Scientist: The target is a peroxiredoxin from Pseudomonadota: MTEKYLVNSQYGTDDLEKATIAMIIASSAAAMDGETAMFLTSESVRLATKGGTDGLGVEGYPAIGDLLDSYRDNGGQLWVCPVCAAARGISADDLTDGAEIAGAARTIGFVNDGAKLLS

The starting design is an 80-residue minibinder: SSPAEAEARHARAVFAFLRQNLEIFFRNLARRNLSDAEKERKLERLLKFMRLFFKSAADFNEFRREAYGRFDEFLRRLHQ

Predicted structure:
């Protein structure tokens, strides 16, 4: 039986270290054979846009774009908060491949299906 | 301390950190009903992710060799 993990990601360029750490946690879970979903809120929604991770990183950590590529390669899901996206003028057409608009009901359903909350 | 010494300390920390992750990964795999081939495919995916933490291909290749040595031992213990 595959473990299920949910990671909340709230940071983007407003705090690159915390954004990177959320990406490390999520990509680690997916790489370690976890069925993983990431719920992106606040500034983190920008990371799911086309080009949204270009050049983003903190010295001593893997680049956010590389972590996100690994995450998707390992089947990780990217769920973008609709309210946060709308507030930033971000539509579904702006999102990178594999990312989708999905609200809190989607994440609650995943937890009800046995997902463990990692952050 | 010099940039070279700082880089060496960073590499040692990365090795130590990733070894601990390998041990947890094998513990998790032991609970799965997977063939040895399936387990190996999952190890390769994990190593691809771990590559991101290495600055040097030579260091990663050394770690990869160690990881496969540990994987072989894991499989032997599992089949006892």
């Amino acid at each position: 039986m595959t473990e299920k993990y949910l990671v909340n990601s709230q940071y983007g360029t407003d705090d690159l270290e915390k954004a990177t750490i959320a990406m490390i946690i999520a990509s680690s879970a997916a790489a370690m054979d976890g069925e993983t979903a990431m719920f992106l809120t606040s500034e983190s929604v920008r990371l799911a846009t086309k080009g949204g991770t270009d050049g983003l990183g903190v010295e001593g950590y893997p680049a956010i774009g590389d972590l996100l590529d690994s995450y998707r390669d390992n089947g990780g899901q990217l769920w973008v908060c609709p309210v946060c996206a709308a507030a930033r003028g971000i539509s579904a057409d702006d999102l990178t491949d594999g990312a989708e608009i999905a609200g809190a009901a989607r994440t609650i359903g995943f937890v009800n299906d046995g997902a463990k909350l990692l952050s | 301390s010099s940039p070279a010494e700082a880089e060496a300390r960073h590499a040692r920390a990365v090795f130590a950190f990733l070894r601990q992750n390998l041990e947890i990964f094998f513990r998790n795999l032991a609970r799965r009903n997977l063939s040895d081939a399936e387990k190996e495919r999952k190890l390769e995916r994990l190593l691809k992710f771990m590559r991101l933490f290495f600055k040097s291909a030579a260091d990663f290749n050394e770690f990869r060799r160690e990881a496969y040595g540990r994987f072989d031992e894991f499989l032997r213990r599992l089949h006892q």

How does it sit on the target?

Colleague: On the binder's second helix, Leu46, Phe49, Leu52 and Phe53 cover a patch that includes target Ile24, Ser27, Ser28, Ala31, Pro62 and Leu67. On its first helix, Ile24 and Phe25 rest against target Met32. Basic binder residues pair with target Glu3, Asp33 and Asp73. All structures and outcomes here are model predictions, untested by experiment.

Scientist: With that as the working design, what's the likely effect of Arg45Tyr/Leu52Ile? Arg45 hydrogen-bonds to target Asp73 and Asn74, and Leu52 lies against target Pro62, Asp66 and Leu67.

Colleague: Likely a loss in binding. No reliable pose emerges. Isoleucine branches nearer the backbone and may fit leucine's spot poorly, but either edit could be responsible.

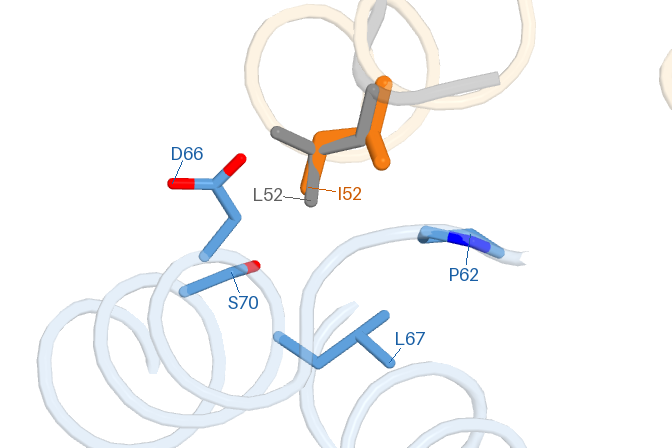
Leu52Ile beside target Pro62, Asp66 and Leu67, with the old side chain gray, the new one orange and target residues blue. Dashes in these pictures mark polar contacts in a single prediction; some don't hold up in repeat predictions, and the text doesn't count them.

Scientist: How would binding shift with Leu46Trp/Phe49Tyr? Both original residues touch target Ala31, and Phe49 also covers target Ser27 and Ser28.

Colleague: It would likely weaken. Trp46 still meets target Ala31, and Tyr49 adds hydrogen bonds to target Ser28 and the Ile24 backbone. These may not repay the cost of fitting larger rings or burying a hydroxyl.

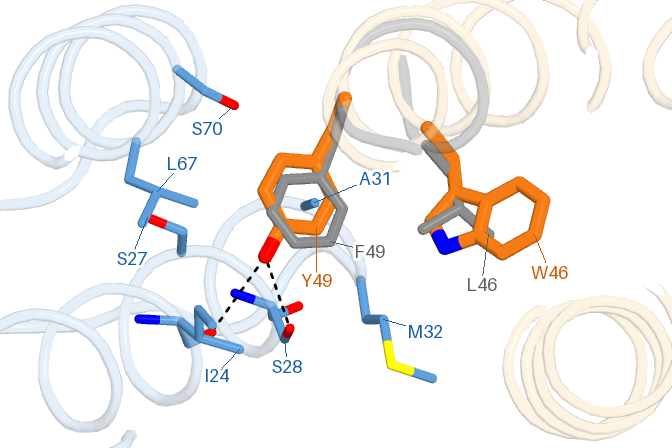
Leu46Trp/Phe49Tyr near target Ile24, Ser28 and Ala31.

Scientist: Would it bind better or worse after Arg45Ser/Lys48Arg? Arg45 bonds to target Asp73 and Asn74, and Lys48 forms a salt bridge with that aspartate.

Colleague: Neither, it should be similar. Ser45 only grazes target Asn74 and Arg48 has no lasting partner, while binder Asn21 picks up target Met32. The lost polar contacts seem dispensable, perhaps because water competes for them.

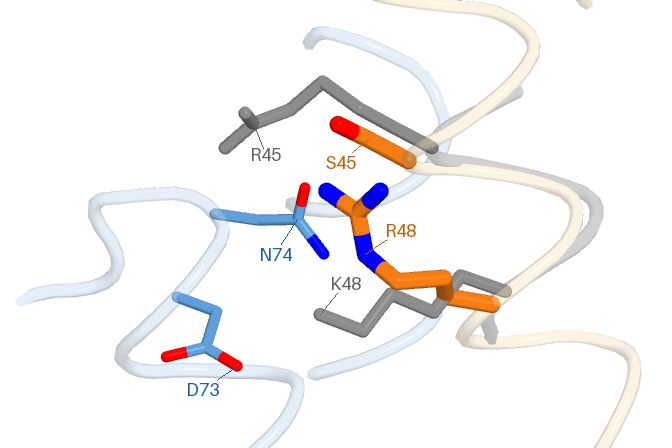
Arg45Ser/Lys48Arg beside target Asp73 and Asn74.

Scientist: What would you anticipate from Arg32Lys/Phe49Ser? Arg32, in the binder's loop, engages target Thr2 and Asp33, while Phe49 covers target Ser27, Ser28 and Ala31.

Colleague: A decline in predicted binding. The mutant can't be placed with confidence. Serine probably leaves the ring's space unfilled, though that edit isn't isolated.

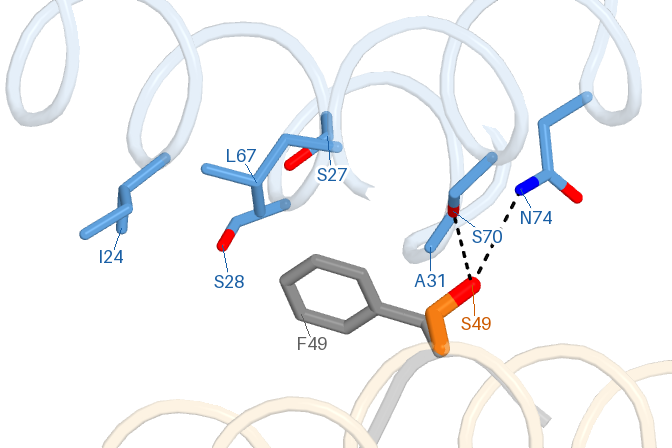
Phe49Ser facing target Ser27, Ser28 and Ala31.

Scientist: Is Ala4Asp/Arg32Ser a help, a hindrance or neither? Ala4 has no stable contact, while Arg32 hydrogen-bonds to target Thr2 and pairs with Asp33.

Colleague: Neither, really, as modelled. Neither new residue holds the target and binder Lys48 loses its salt bridge, while binder His10 gains a hydrogen bond to the target's Gly60 backbone. Arg32 looks replaceable in this setting.

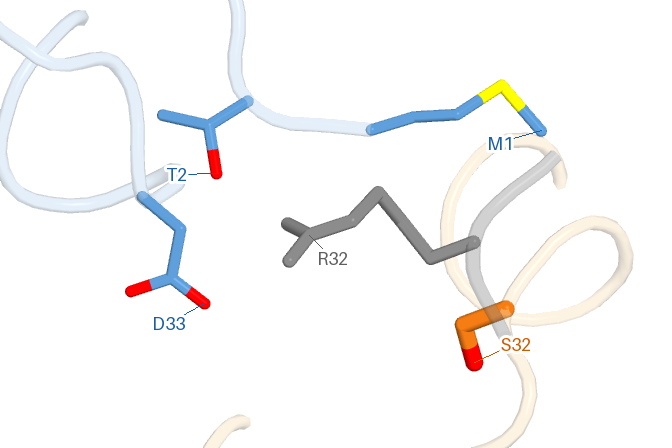
Arg32Ser near target Met1, Thr2 and Asp33.

Scientist: What's the likely effect of Phe25Leu/Lys55Arg? Phe25 leans on target Met32, and Lys55 has no regular partner.

Colleague: Likely no real change. Leu25 keeps that contact, binder Asn21 joins it, and binder Asn28 bonds to the same methionine's backbone. Leucine seems to supply enough hydrophobic surface here.

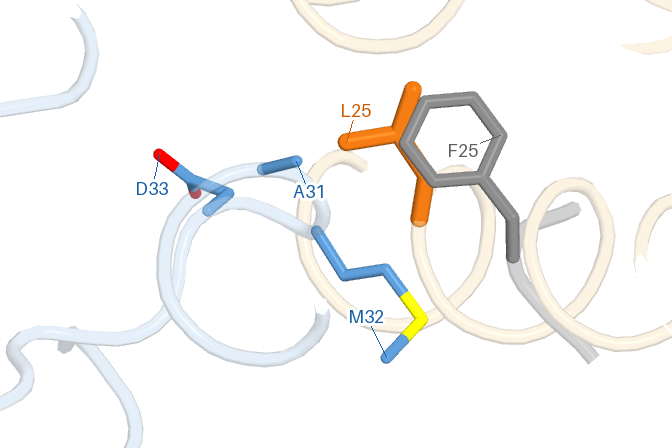
Phe25Leu beside target Ala31, Met32 and Asp33.

Scientist: How would binding shift with Lys42Arg/Phe53Val? Lys42 forms a salt bridge with target Asp33, and Phe53 rests on target Ile24 and Pro62.

Colleague: It would probably weaken. There's no dependable pose to inspect. Arginine preserves the charge, so I suspect valine is too short to span that nonpolar pair.

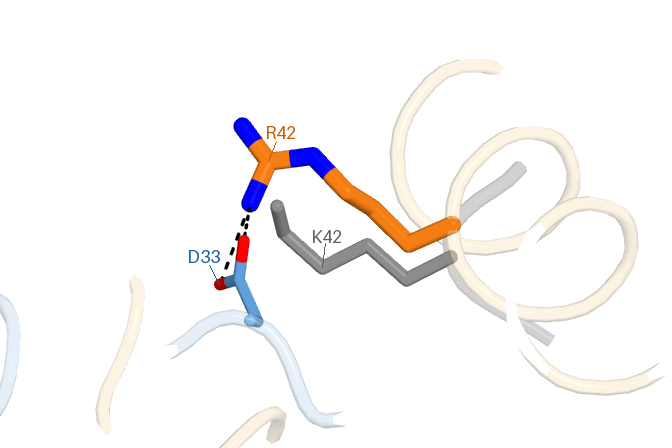
Lys42Arg beside target Asp33.

Scientist: Better or worse after Lys42Tyr/Phe49Tyr? That changes the lysine paired with target Asp33 and the ring over target Ser27, Ser28 and Ala31.

Colleague: Worse, by prediction. Tyr42 touches the aspartate without a salt bridge, and binder Lys48 loses its own. Tyr49 hydrogen-bonds to both serines, yet it recurs in a weaker mutant, which suggests an awkward fit.

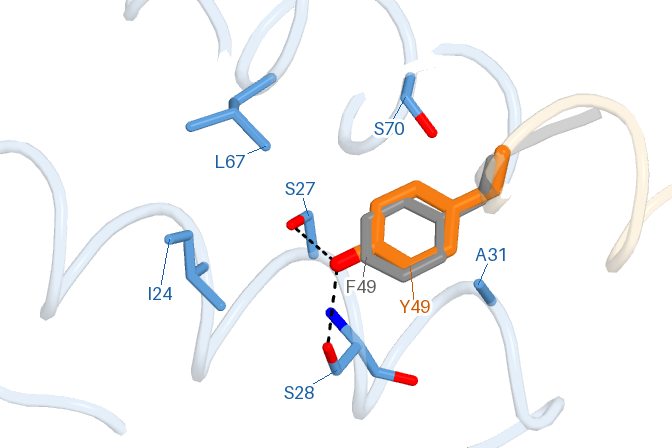
Phe49Tyr facing target Ser27, Ser28 and Ala31.

Scientist: What would you anticipate from Phe25Met/Leu52Arg? Phe25 meets target Met32, and Leu52 meets target Pro62, Asp66 and Leu67.

Colleague: A steep decline in computed binding, with no convincing pose. Despite the nearby aspartate, the proline and leucine probably make this a poor place to bury a charge. The methionine edit may contribute.

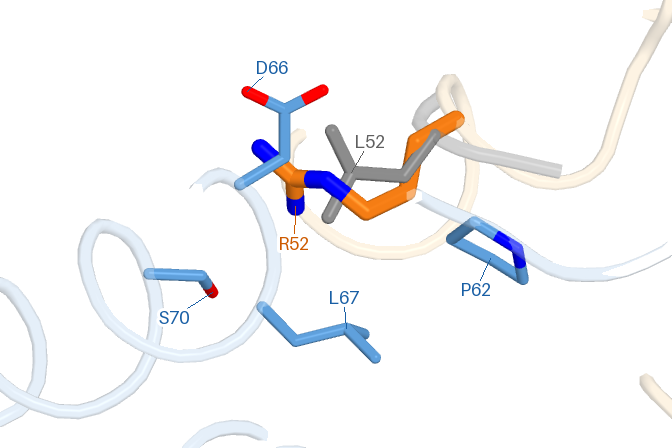
Leu52Arg near target Pro62, Asp66 and Leu67.

Scientist: What's your verdict on Phe49Trp/Leu52Lys? The originals cover the target's Ser28 and Leu67 patches, respectively.

Colleague: A predicted hindrance. The pose is uncertain, but tryptophan may crowd its site, while lysine brings charge to a largely nonpolar one.

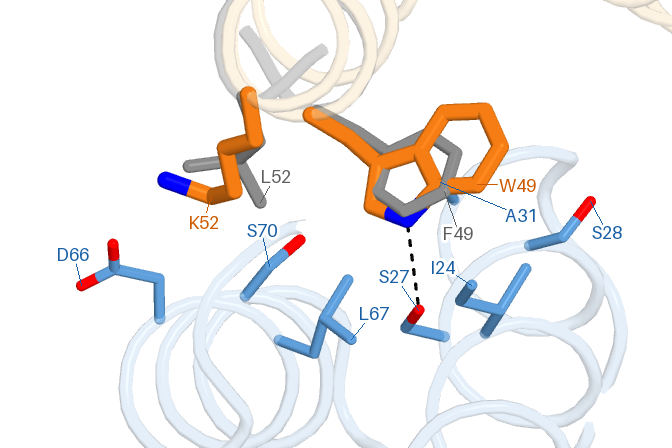
Phe49Trp/Leu52Lys near target Ser28, Asp66 and Leu67.

Scientist: What's the likely effect of Arg31Ala/Lys42Phe? The originals form salt bridges with target Glu3 and Asp33, respectively.

Colleague: Likely little change. Both bridges go, as does that of binder Lys48. Phe42 still lies against target Asp33, and binder Arg45 now pairs with that aspartate and bonds to the target's Ala30 backbone, which may compensate.

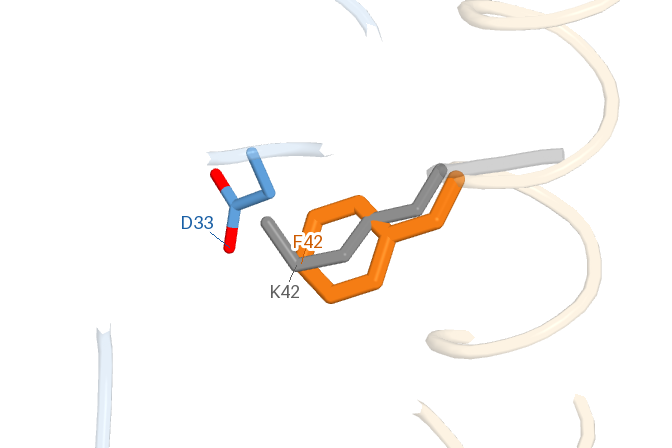
Lys42Phe beside target Asp33.

Scientist: How would binding shift with Leu46Phe/Phe49Tyr, at the two positions sharing target Ala31?

Colleague: It would likely weaken. Binder Phe46 and Asn21 reach target Met32, and Tyr49 hydrogen-bonds to target Ser27, Ser28 and the Ile24 backbone. Those gains don't explain a loss, but tyrosine at 49 is again the common suspect.

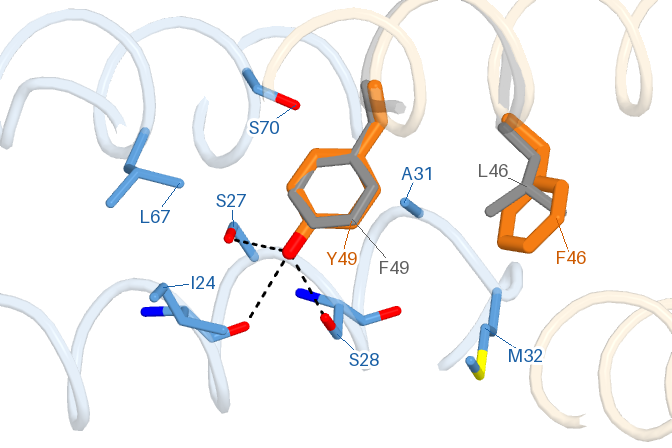
Leu46Phe/Phe49Tyr near target Ser28, Ala31 and Met32.

Scientist: Better or worse after Phe25Ile/Leu46Lys? Phe25 sits against target Met32, and Leu46 against target Ala31.

Colleague: Worse, the prediction says, and without a trustworthy pose. Alanine offers nothing to offset lysine's charge, which may be the trouble, though isoleucine could also fit poorly.

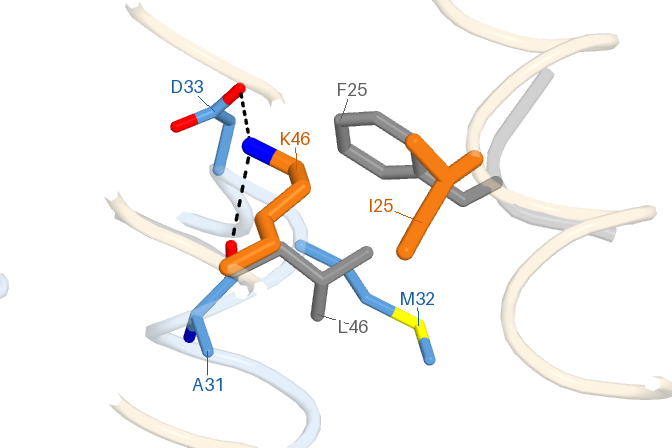
Phe25Ile/Leu46Lys beside target Ala31, Met32 and Asp33.

Scientist: What would you anticipate from Phe49His/Lys55Arg? Phe49 covers target Ser27, Ser28 and Ala31, while Lys55 makes no lasting contact.

Colleague: An improvement in predicted binding, so this becomes the working design. His49 keeps the packing and hydrogen-bonds to target Ser28 and Ser70. Binder Asn21 and Asn28 engage target Met32, and binder Phe25 reaches target Asp33. A compact polar ring plausibly suits this serine-rich patch. Arg55 stays unengaged and also appears in a neutral mutant, so histidine is the likelier cause.

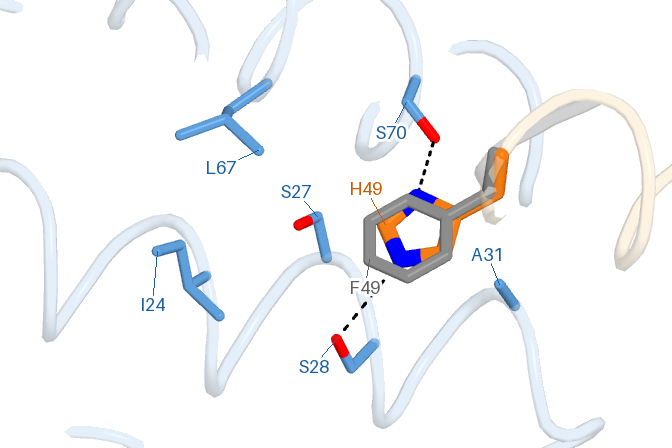
Phe49His among target Ser27, Ser28, Ala31 and Ser70.

Scientist: What's your verdict on adding Gln20Gly/Arg31Lys? Gln20 has no stable contact. Arg31 pairs with target Glu3 and bonds backbone to backbone with target Met1.

Colleague: A help, as computed, and both edits join the working design. Lys31 keeps both interactions, Gly20 has no partner, and binder Asn28 gains a hydrogen bond to target Tyr5. The first helix may settle differently, but the contacts don't single out either edit.

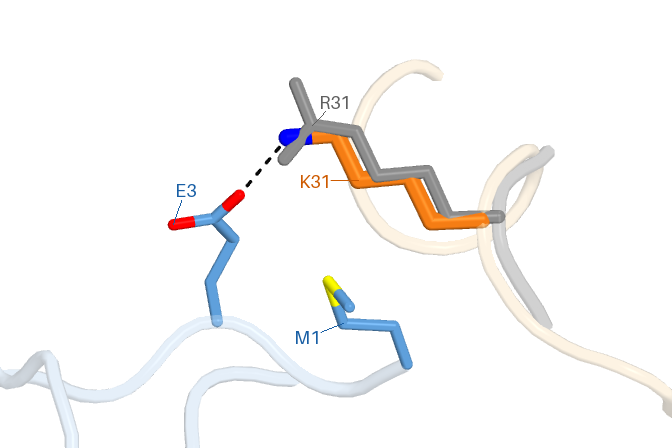
Arg31Lys beside target Met1 and Glu3.

Scientist: What's the likely effect of Lys31Tyr/Arg45Lys? Lys31 holds target Met1 and Glu3, and Arg45 bonds to the target's Asp73 backbone.

Colleague: Likely a loss. Both backbone bonds survive, but the salt bridge to target Glu3 goes. Since an earlier mutant tolerates alanine at 31, either tyrosine's bulk matters or the charge counts for more in this setting, I suspect.

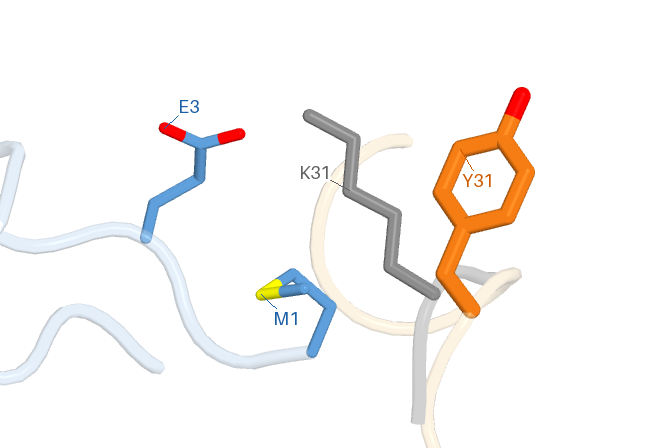
Lys31Tyr beside target Met1 and Glu3.

Scientist: How would binding shift with Leu18Gly/Arg45Pro? Leu18 has no regular target partner, and Arg45 has that bond to target Asp73.

Colleague: It would probably strengthen, and the working design takes both edits. Pro45 merely brushes target Asn74, and Gly18 makes no lasting contact. The contacts don't explain the gain, and both residues usually destabilize helices.

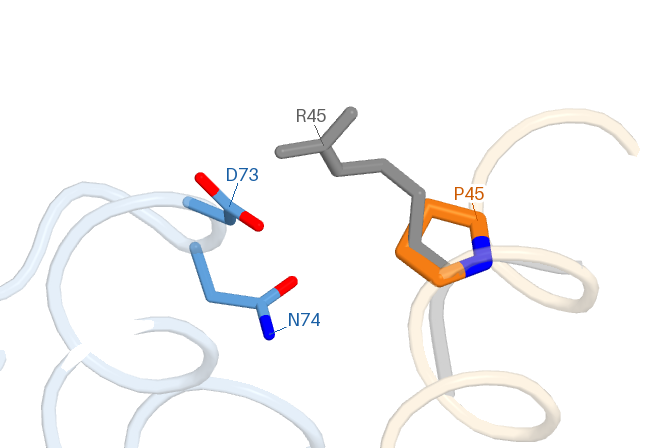
Arg45Pro near target Asp73 and Asn74.

Scientist: Better or worse after Phe25Leu/Arg32Met? Phe25 now spans target Met32 and Asp33, and Arg32 engages target Thr2 and Asp33.

Colleague: Far worse, by prediction. Leu25 keeps only target Met32, while the binder's new methionine touches target Asp33 without arginine's polar bonds. Binder Asn28, Leu29 and Lys31 lose contacts with target Glu3, Asp33 and Met1, respectively. The starting design tolerates Leu25 or losing Arg32 in separate mutants, so the combination or the changed background may be responsible.

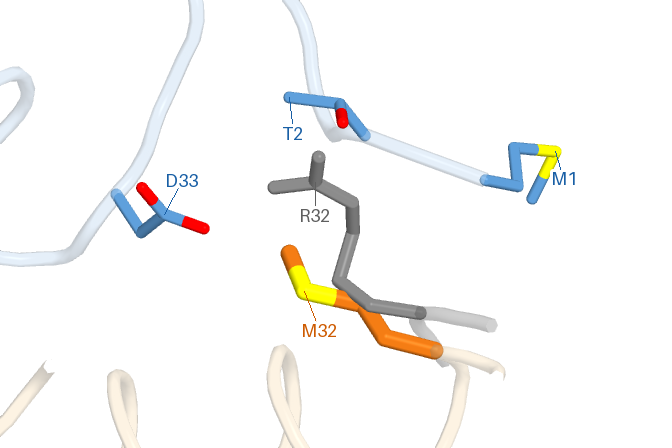
Arg32Met near target Met1, Thr2 and Asp33.

Scientist: What would you anticipate from Phe17Ser/Phe25Ala? Phe17 skims target Ile24 and Ser28, and Phe25 covers target Met32 and Asp33.

Colleague: A decline in expected binding. Ser17 has no stable contact, and Ala25 reaches only target Met32. Removing both rings probably sacrifices useful packing.

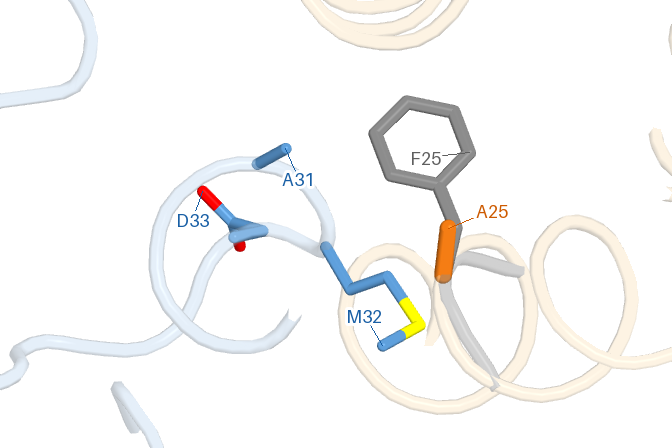
Phe25Ala beside target Ala31, Met32 and Asp33.

Scientist: Which design comes out best overall?

Colleague: The one carrying Leu18Gly/Gln20Gly/Arg31Lys/Arg45Pro/Phe49His/Lys55Arg. Its interface is confidently modelled, and it's predicted to bind far better than the start. Its sequence is: SSPAEAEARHARAVFAFGRGNLEIFFRNLAKRNLSDAEKERKLEPLLKHMRLFFRSAADFNEFRREAYGRFDEFLRRLHQ

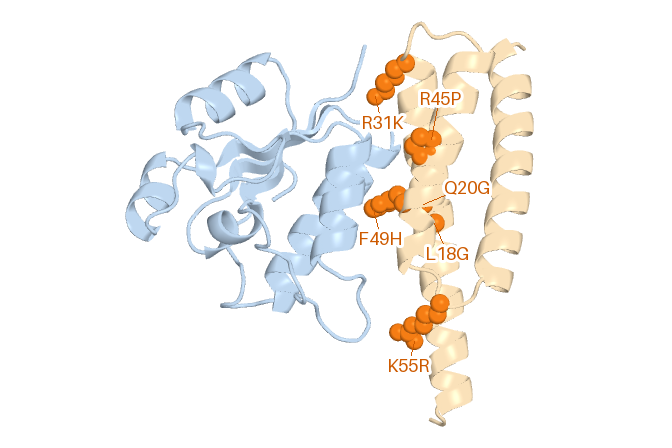
The final complex, with the target pale blue, the binder pale orange and side chains that differ from the start as orange spheres.

Scientist: So what does this target want from a binder?

Colleague: The predictions favor a compact, hydrogen-bonding ring at binder position 49, with histidine reaching target Ser28 and Ser70. Around it they favor hydrophobic side chains: Leu46 on target Ala31, Leu52 on target Pro62 and Leu67, Phe53 on target Ile24 and Pro62, and Phe25 on target Met32. In the best design, they also favor keeping Lys31 and Arg32 opposite target Glu3 and Asp33, whereas the polar contacts of binder positions 42, 45 and 48 seem more negotiable.

Because the edits come in pairs, individual preferences are inferences. Still, the predictions argue against tyrosine, tryptophan or serine at 49, positive charge at 46 or 52, and small side chains at 25 or 53.